Binder design against a response regulator receiver protein

The site on this response regulator receiver protein from Alphaproteobacteria posed a problem of mixed chemistry. Nonpolar side chains on its helices and loops lay among acidic, basic and amide groups, so a binder had to cover the former without leaving the latter buried and unpaired. All structures here were computer predictions, and every outcome was derived from those models rather than measured.

Target sequence: MSSDAPDRILIVEDEDNIALALSHVLKREGMEVSRATDGEAGLKAIRDTRPDLVLLDVMLPTMSGYEVCQAVRADRELAGIKILIMTARGNAMEQRKGLALGADGFIAKPFDLSKLLERTRALLAGEAESSNA

Starting binder, a 94-residue minibinder: SEDEEIEEEIKEILKEIFKLQKKQVKKVKKELEEEEDEEEKERKKKRFLTKFRKGFYVVLKMVLPPDIENREEIFKKYSKKFEKHYKKLKKELQ

Predicted structure:
Amino acid sequence: MSSDAPDRILIVEDEDNIALALSHVLKREGMEVSRATDGEAGLKAIRDTRPDLVLLDVMLPTMSGYEVCQAVRADRELAGIKILIMTARGNAMEQRKGLALGADGFIAKPFDLSKLLERTRALLAGEAESSNA
Amino acid sequence: SEDEEIEEEIKEILKEIFKLQKKQVKKVKKELEEEEDEEEKERKKKRFLTKFRKGFYVVLKMVLPPDIENREEIFKKYSKKFEKHYKKLKKELQ
Repeated sequence: MSSDAPDRILIVEDEDNIALALSHVLKREGMEVSRATDGEAGLKAIRDTRPDLVLLDVMLPTMSGYEVCQAVRADRELAGIKILIMTARGNAMEQRKGLALGADGFIAKPFDLSKLLERTRALLAGEAESSNA
Repeated sequence: SEDEEIEEEIKEILKEIFKLQKKQVKKVKKELEEEEDEEEKERKKKRFLTKFRKGFYVVLKMVLPPDIENREEIFKKYSKKFEKHYKKLKKELQ
């Protein structure tokens, strides 16, 4: 029952430049990082690998980030996975919509990488208690 | 120093971004060559150039901490490098 395994992060983002920058920074922090480029691929990756946290863009090909979040929360085996939604529309209404669908947090684009890391660490800290058994 | 370490990380990220963008240009150029409708070809080219430029500046703003010393100088430095790259891209796609 090791608690020292790196946190596993899945980035679901169709814009290559953003995904590359995110992956670079998260790997520097010691995280294991993988990527899906559309909603359907993202959902499949979530089911197949069960990451600790998903960084989830809303505007995705095939399946929106909201639809992915909804599908994850509807599956009891996946419902505990942390979801941080990345959206260009960070107003209070969009935040309420994402929270109603079960997202654990939001960050509005454009965001700086330090804020992303802070939010990521906060969400992962909620998962760390299971390692004390 | 801390500022030197931050700028080195920025350089590494932007270097990888430029590498990626060269690949994106090759892909788009092939797609444009395969498009027979001249109006659609021009529309695809304009969409690509707009997203390409916007995507770079989104990342540049994202990687520059708001309180880093010489932020404006670093932003100008890498903006100039990108704008030279962008001009070459526009000519290649004409």

In the starting model, binder helix 1 ran along target D16, L20, A21, H24 and R28, while helix 2 met target N17, I18, A21, F111 and L113. A script chose the replacements. Each variant was built on and compared with the best design so far, called the reference. Replacements always refer to the binder.

Variant 1. E9D/L20I/Q21H/V63L altered both helices. Binder E9 had packed and formed a salt bridge with target R28, L20 had rested on target D16 and L20, Q21 had grazed target N17, and V63 had touched target L113. The set was predicted to be harmful. D9 kept the salt bridge without the packing, I20 lost target D16, H21 hydrogen-bonded to target N17, and L63 stayed on target L113. The packing lost along helix 1 may have outweighed the gains, which included new contacts from binder E12 and M62.

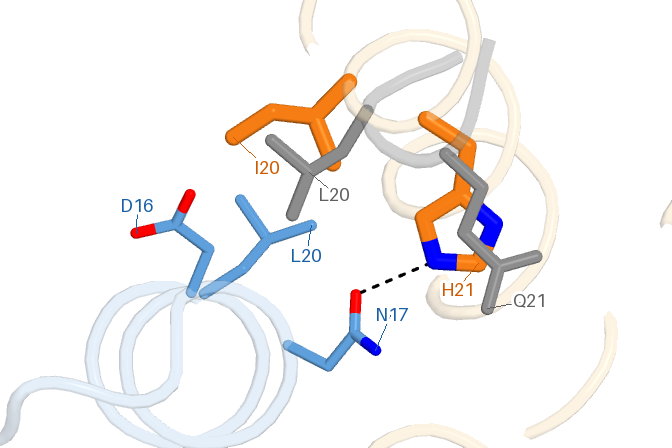
L20I and Q21H beside target D16, N17 and L20, with old side chains gray, new ones orange and target residues blue. Only one of the repeated predictions is pictured each time, with dashes for its possible hydrogen bonds; only those that persist from model to model count as bonds in the text.

Variant 2. In E16M/I17N/L20H/P66R, the first three replacements took out residues that lay against target L20, and the last removed a proline at the fringe of target D112. Together they were expected to hurt binding. M16 shifted to target H24 and N17 to target N17. H20 kept its predecessor's packing and hydrogen-bonded to target D16, while binder Q24 lost its own bond there. R66 made a salt bridge with target D112. The new polar links probably did not repay the thinner nonpolar cover over target L20.

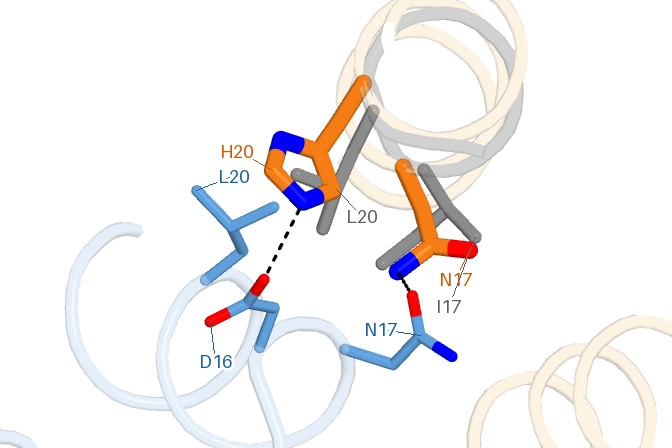
L20H and I17N with target D16, N17 and L20.

Variant 3. E12Y/I13Q/E16T/M62F came next. Binder E12 had only brushed target H24, I13 had sat on target A21 and H24, and E16 on target L20. M62 had packed against target F111 and L113, with a backbone-to-backbone hydrogen bond to the latter. The combination was predicted to be very harmful. The model gave no reliable placement for the binder, so new contacts could not be read. A rigid ring may have fitted poorly where methionine could bend, or glutamine may have spoiled the nonpolar contact at position 13.

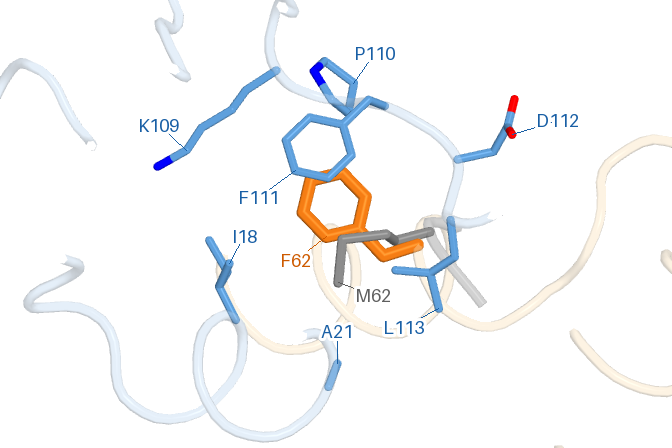
M62F, laid onto the earlier design's pose, among target I18, A21 and K109 through L113.

Variant 4. E12L/L20F/Q21N/M62V replaced the light contacts of binder E12 and Q21 with target H24 and N17, the packing of L20 on target D16 and L20, and that of M62 on target F111 and L113. These changes were expected to hurt severely, and the binding position became uncertain. Valine is shorter than methionine and less suited to a helix. Two poor results involving position 62 suggested a need for a long, flexible side chain, although neither tested it alone.

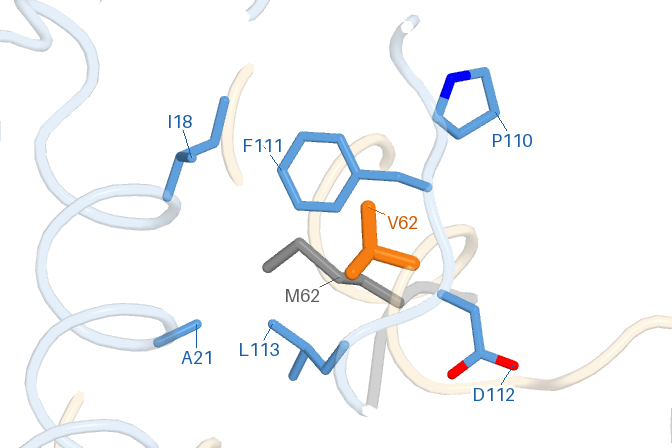
M62V near target I18, A21 and P110 through L113.

Variant 5. E9I/E12K/I13E/V59E involved binder E9, paired with target R28; E12, at the edge of target H24; I13, on target A21 and H24; and V59, against target N17, I18 and A21. The predicted harm was large, and no trustworthy arrangement of the two chains emerged. Carboxylates at positions 13 and 59 would both have faced the small, nonpolar target A21. The cost of stripping water from those charges was a plausible cause.

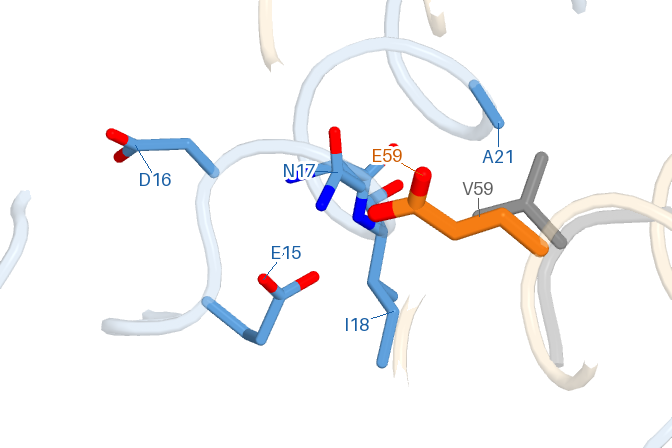
V59E, superimposed on the earlier design's pose, with target E15 through I18 and A21.

Variant 6. With E9R/E12V/I17K/P66S, the residues replaced were the binder's partners for target R28 and L20 (E9 and I17) and its faint contacts with target H24 and D112 (E12 and P66). This variant was predicted to be strongly harmful, and it could not be docked with confidence. Arginine may have been repelled by target R28, and lysine would have brought a charge to the nonpolar surface of target L20.

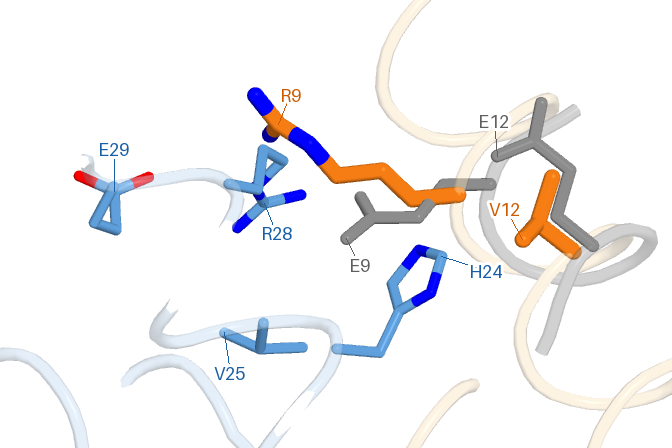
E9R and E12V, placed on the earlier design's pose, near target H24, V25, R28 and E29.

Variant 7. I17L exchanged the isoleucine that packed on target L20 for its isomer. The replacement was expected to help, and this variant became the reference. L17 now lay against target N17, and binder Q24 moved its hydrogen bond from target D16 to N17. On helix 2, M62 gained target I18 and L22, while V59 lost target I18. Leucine branches farther from the backbone and suits a helix better, which may have let both helices settle differently. Here the benefit could be assigned to a single replacement.

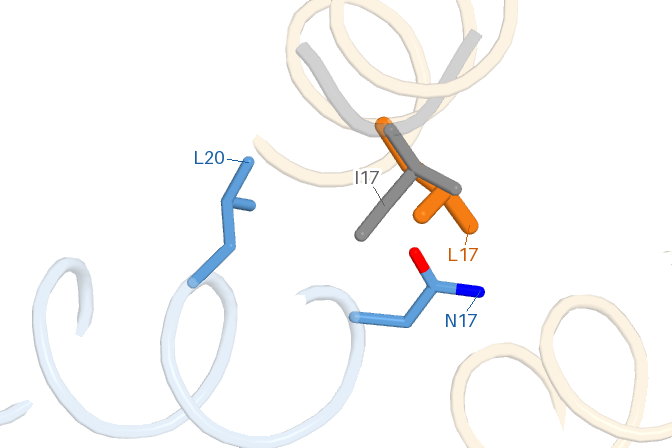
I17L next to target N17 and L20.

Variant 8. E9L/F52N/V58M/P66K was built on that design, in which binder E9 only skimmed target H24, V25 and R28. F52 had no persistent partner, V58 touched target I18, and P66 rested on target D112. The set was predicted to be helpful, and all four replacements were carried forward. L9 packed on target V25 and R28, and M58 reached from target I18 to P110. N52 and K66 were barely in contact with target N17 and D112, respectively. Binder E12, Q21 and Q24 formed hydrogen bonds to target H24, N17 and D16, in that order, while binder L20 and Q24 let go of target N17. Wider nonpolar coverage was a reasonable explanation, though the credit could not be divided.

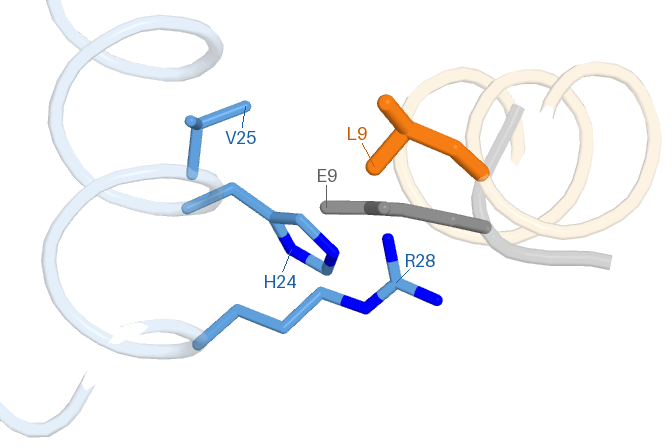
E9L with target H24, V25 and R28.

Variant 9. Q24N shortened the amide side chain that hydrogen-bonded to target D16. It was predicted to be harmless but brought no gain, so the reference kept glutamine. N24 made a hydrogen bond to the same aspartate, suggesting that either amide could reach it.

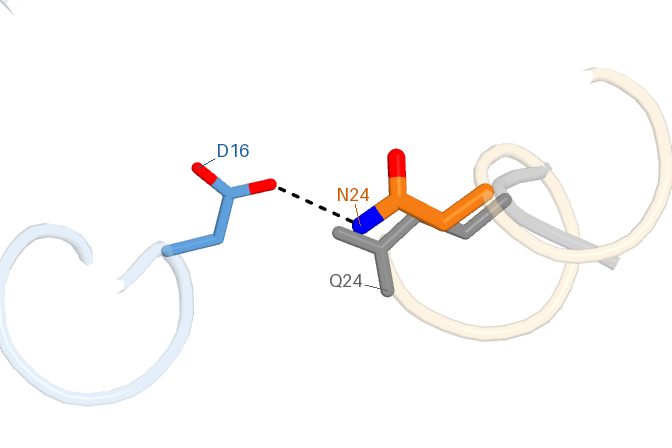
Q24N beside target D16.

Variant 10. E16L/K51R/V63L/Y86H touched all three helices. Binder E16 had packed on target L20 and H24 and hydrogen-bonded to the histidine. K51 had hovered near target D14, E15 and N17, V63 had met target L113, and Y86 had made no lasting contact. The group was expected to help and became the new reference. L16 kept the packing without the hydrogen bond, R51 formed a salt bridge with target D14, L63 stayed on target L113, and H86 remained off the interface. Binder N52 also gained a hydrogen bond to target N17, M58 reached target K109, and K61 packed on target P110. A nonpolar neighbor for target L20 and the new ion pair probably contributed. V63L had also been part of variant 1, so its own value remained unclear.

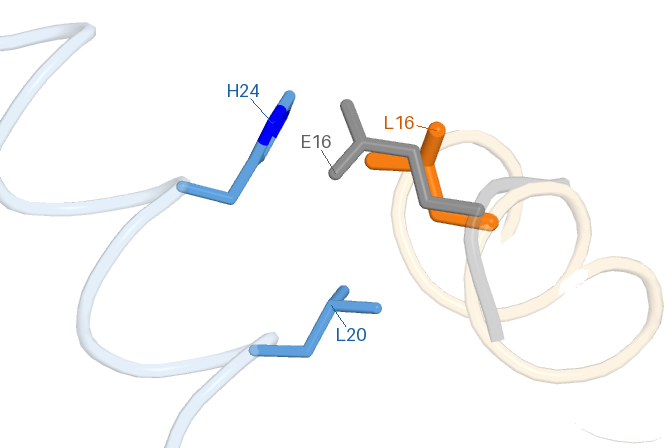
E16L against target L20 and H24.

Variant 11. E12K/R51A/M58L/V59I acted on a hydrogen bond and salt bridge from binder E12 to target H24 and R28, and on the salt bridge from R51 to target D14. M58 had spanned target I18, K109 and P110, and V59 had sat on target N17, I18 and A21. The set was expected to hurt greatly. K12 merely packed on target H24, A51 scarcely reached target E15, and L58 retained only target I18. I59 kept the valine's partners. Despite some added packing elsewhere, binder M62 lost target P110 and L63 lost target L113. The broken ion pairs and the retreat from the loop around target P110 likely both mattered.

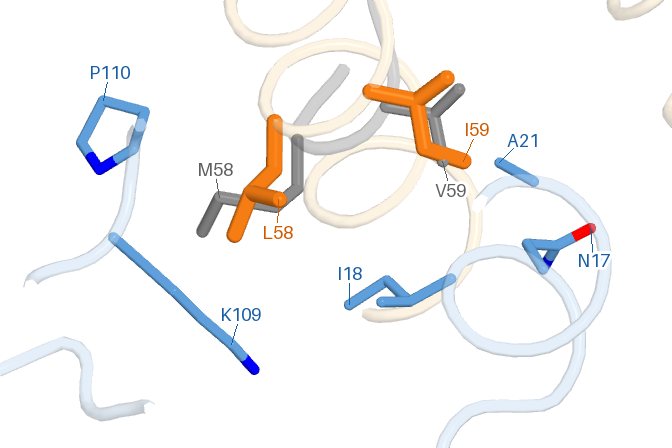
V59I and M58L with target N17, I18, A21, K109 and P110.

Variant 12. Before L16Y/F56M/K61M/K66Y, binder L16 lay on target L20 and H24, and K61 on target P110, while F56 and K66 grazed target N17 and D112, respectively. The replacements were predicted to be harmful, and the reference stood. Y16, M56 and M61 kept much the same partners, and Y66 lightly touched target P110. The contacts did not explain the decline.

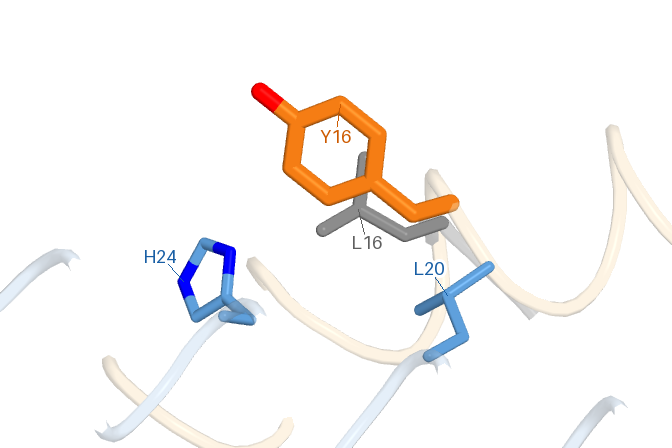
L16Y beside target L20 and H24.

Variant 13. K22D reversed the charge of a helix 1 residue that had no regular contact with the target. It was expected neither to help nor to hurt, and was not kept. D22 also stayed clear of the target, which probably explained the indifference.

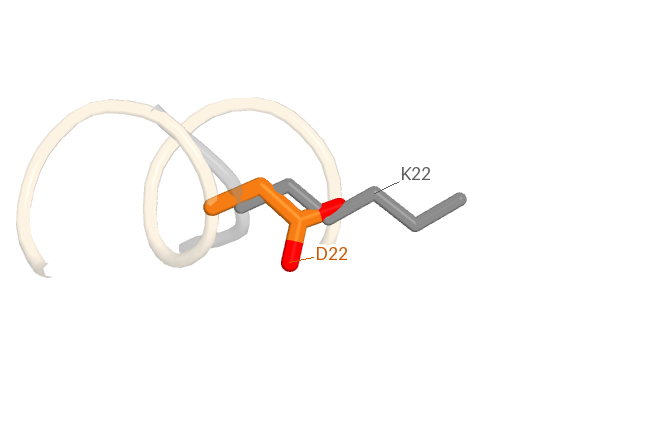
K22D, with no target residue close enough to be drawn.

Variant 14. R51K/G55P/P65I/K66Y changed helix 2 and the loop after it. Binder R51 had paired with target D14, G55 had lain just within reach of target E15, N17 and I18, and P65 and K66 had brushed target D112. The prediction was of severe harm. K51 lost the salt bridge, P55 pressed on target E15 and N17, I65 packed on target P110 and D112, and Y66 remained marginal. Binder V59 lost target N17, and M62 lost its backbone hydrogen bond to target L113. Earlier references had managed with lysine at position 51, so distortion of helix 2 by proline was the stronger suspect.

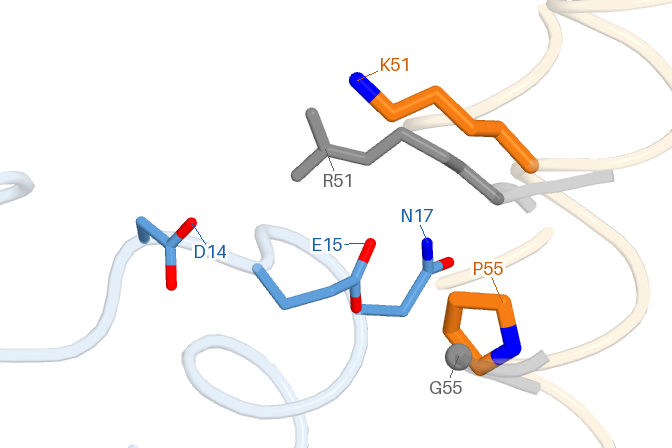
G55P and R51K near target D14, E15 and N17.

Variant 15. L17F/K61R/L63R/K66M replaced binder L17, which touched target N17 and L20; K61, on target P110; L63, on target L113; and K66, loosely beside target D112. These were expected to hurt considerably. F17 held only target N17, and R61 left target P110 for weak contact with target F111 and D112. R63 stayed against target L113, and M66 remained peripheral. Binder Q21 and N52 lost their hydrogen bonds to target N17, and V59 lost target I18. The bulky ring may have disturbed the groups around that asparagine, and arginine was probably a poor neighbor for target L113.

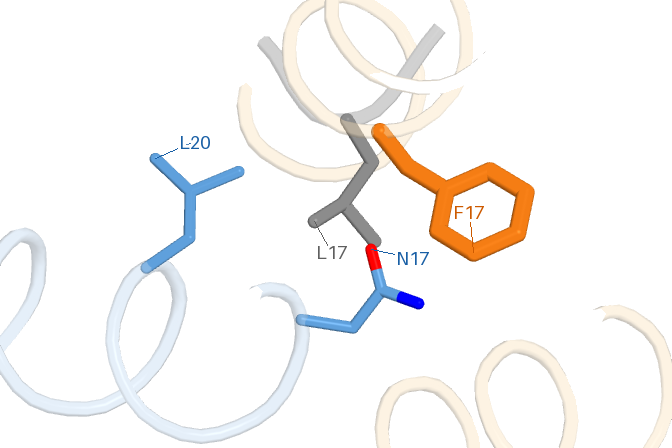
L17F with target N17 and L20.

Variant 16. N52D put a carboxylate in place of the amide that hydrogen-bonded to target N17. This replacement was predicted to be harmful and was dropped. D52 still hydrogen-bonded to that residue, including through the backbone, so lost bonding did not account for the result. Its negative charge may have been unwelcome so near target D14, E15 and D16.

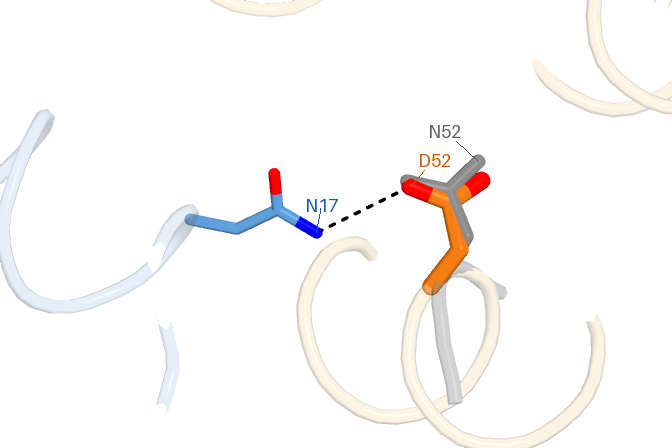
N52D next to target N17.

The best design overall was variant 10, which carried E9L/E16L/I17L/K51R/F52N/V58M/V63L/P66K/Y86H. It was predicted to bind far better than the starting binder, and its interface was modelled with confidence.

Final binder: SEDEEIEELIKEILKLLFKLQKKQVKKVKKELEEEEDEEEKERKKKRFLTRNRKGFYMVLKMLLPKDIENREEIFKKYSKKFEKHHKKLKKELQ

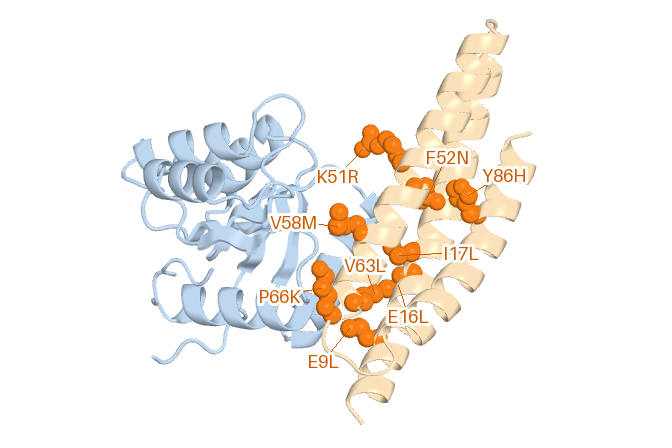
The whole final complex, with the target pale blue, the binder pale orange and the side chains that differ from the start as orange spheres.

For this target, the predictions favored a run of aliphatic side chains on binder helix 1. L9, I13, L16, L17 and L20 covered target N17, L20, H24 and R28, with leucine preferred to isoleucine at position 17 in a direct comparison. On helix 2 they favored V59 against target N17, I18 and A21, flexible methionines at 58 and 62 reaching the loop around target P110, and a nonpolar residue at 63 on target L113. Binder K61 added packing on target P110, and the backbone of M62 bonded to target L113.

Around this core, the favored design had matched polar partners: binder E12 for target H24 and R28, R51 for target D14, neutral amides at 21 and 52 for target N17, and either glutamine or asparagine at 24 for target D16. Position 22 tolerated a charge reversal, whereas the predictions argued directly against aspartate at 52. Less certainly, because the replacements came in groups, they also argued against charges at 13, 17, 59 or 63, aromatic rings at 16, 17, 20 or 62, shorter side chains at 58 or 62, loss of the salt bridges at 12 and 51, and proline within helix 2.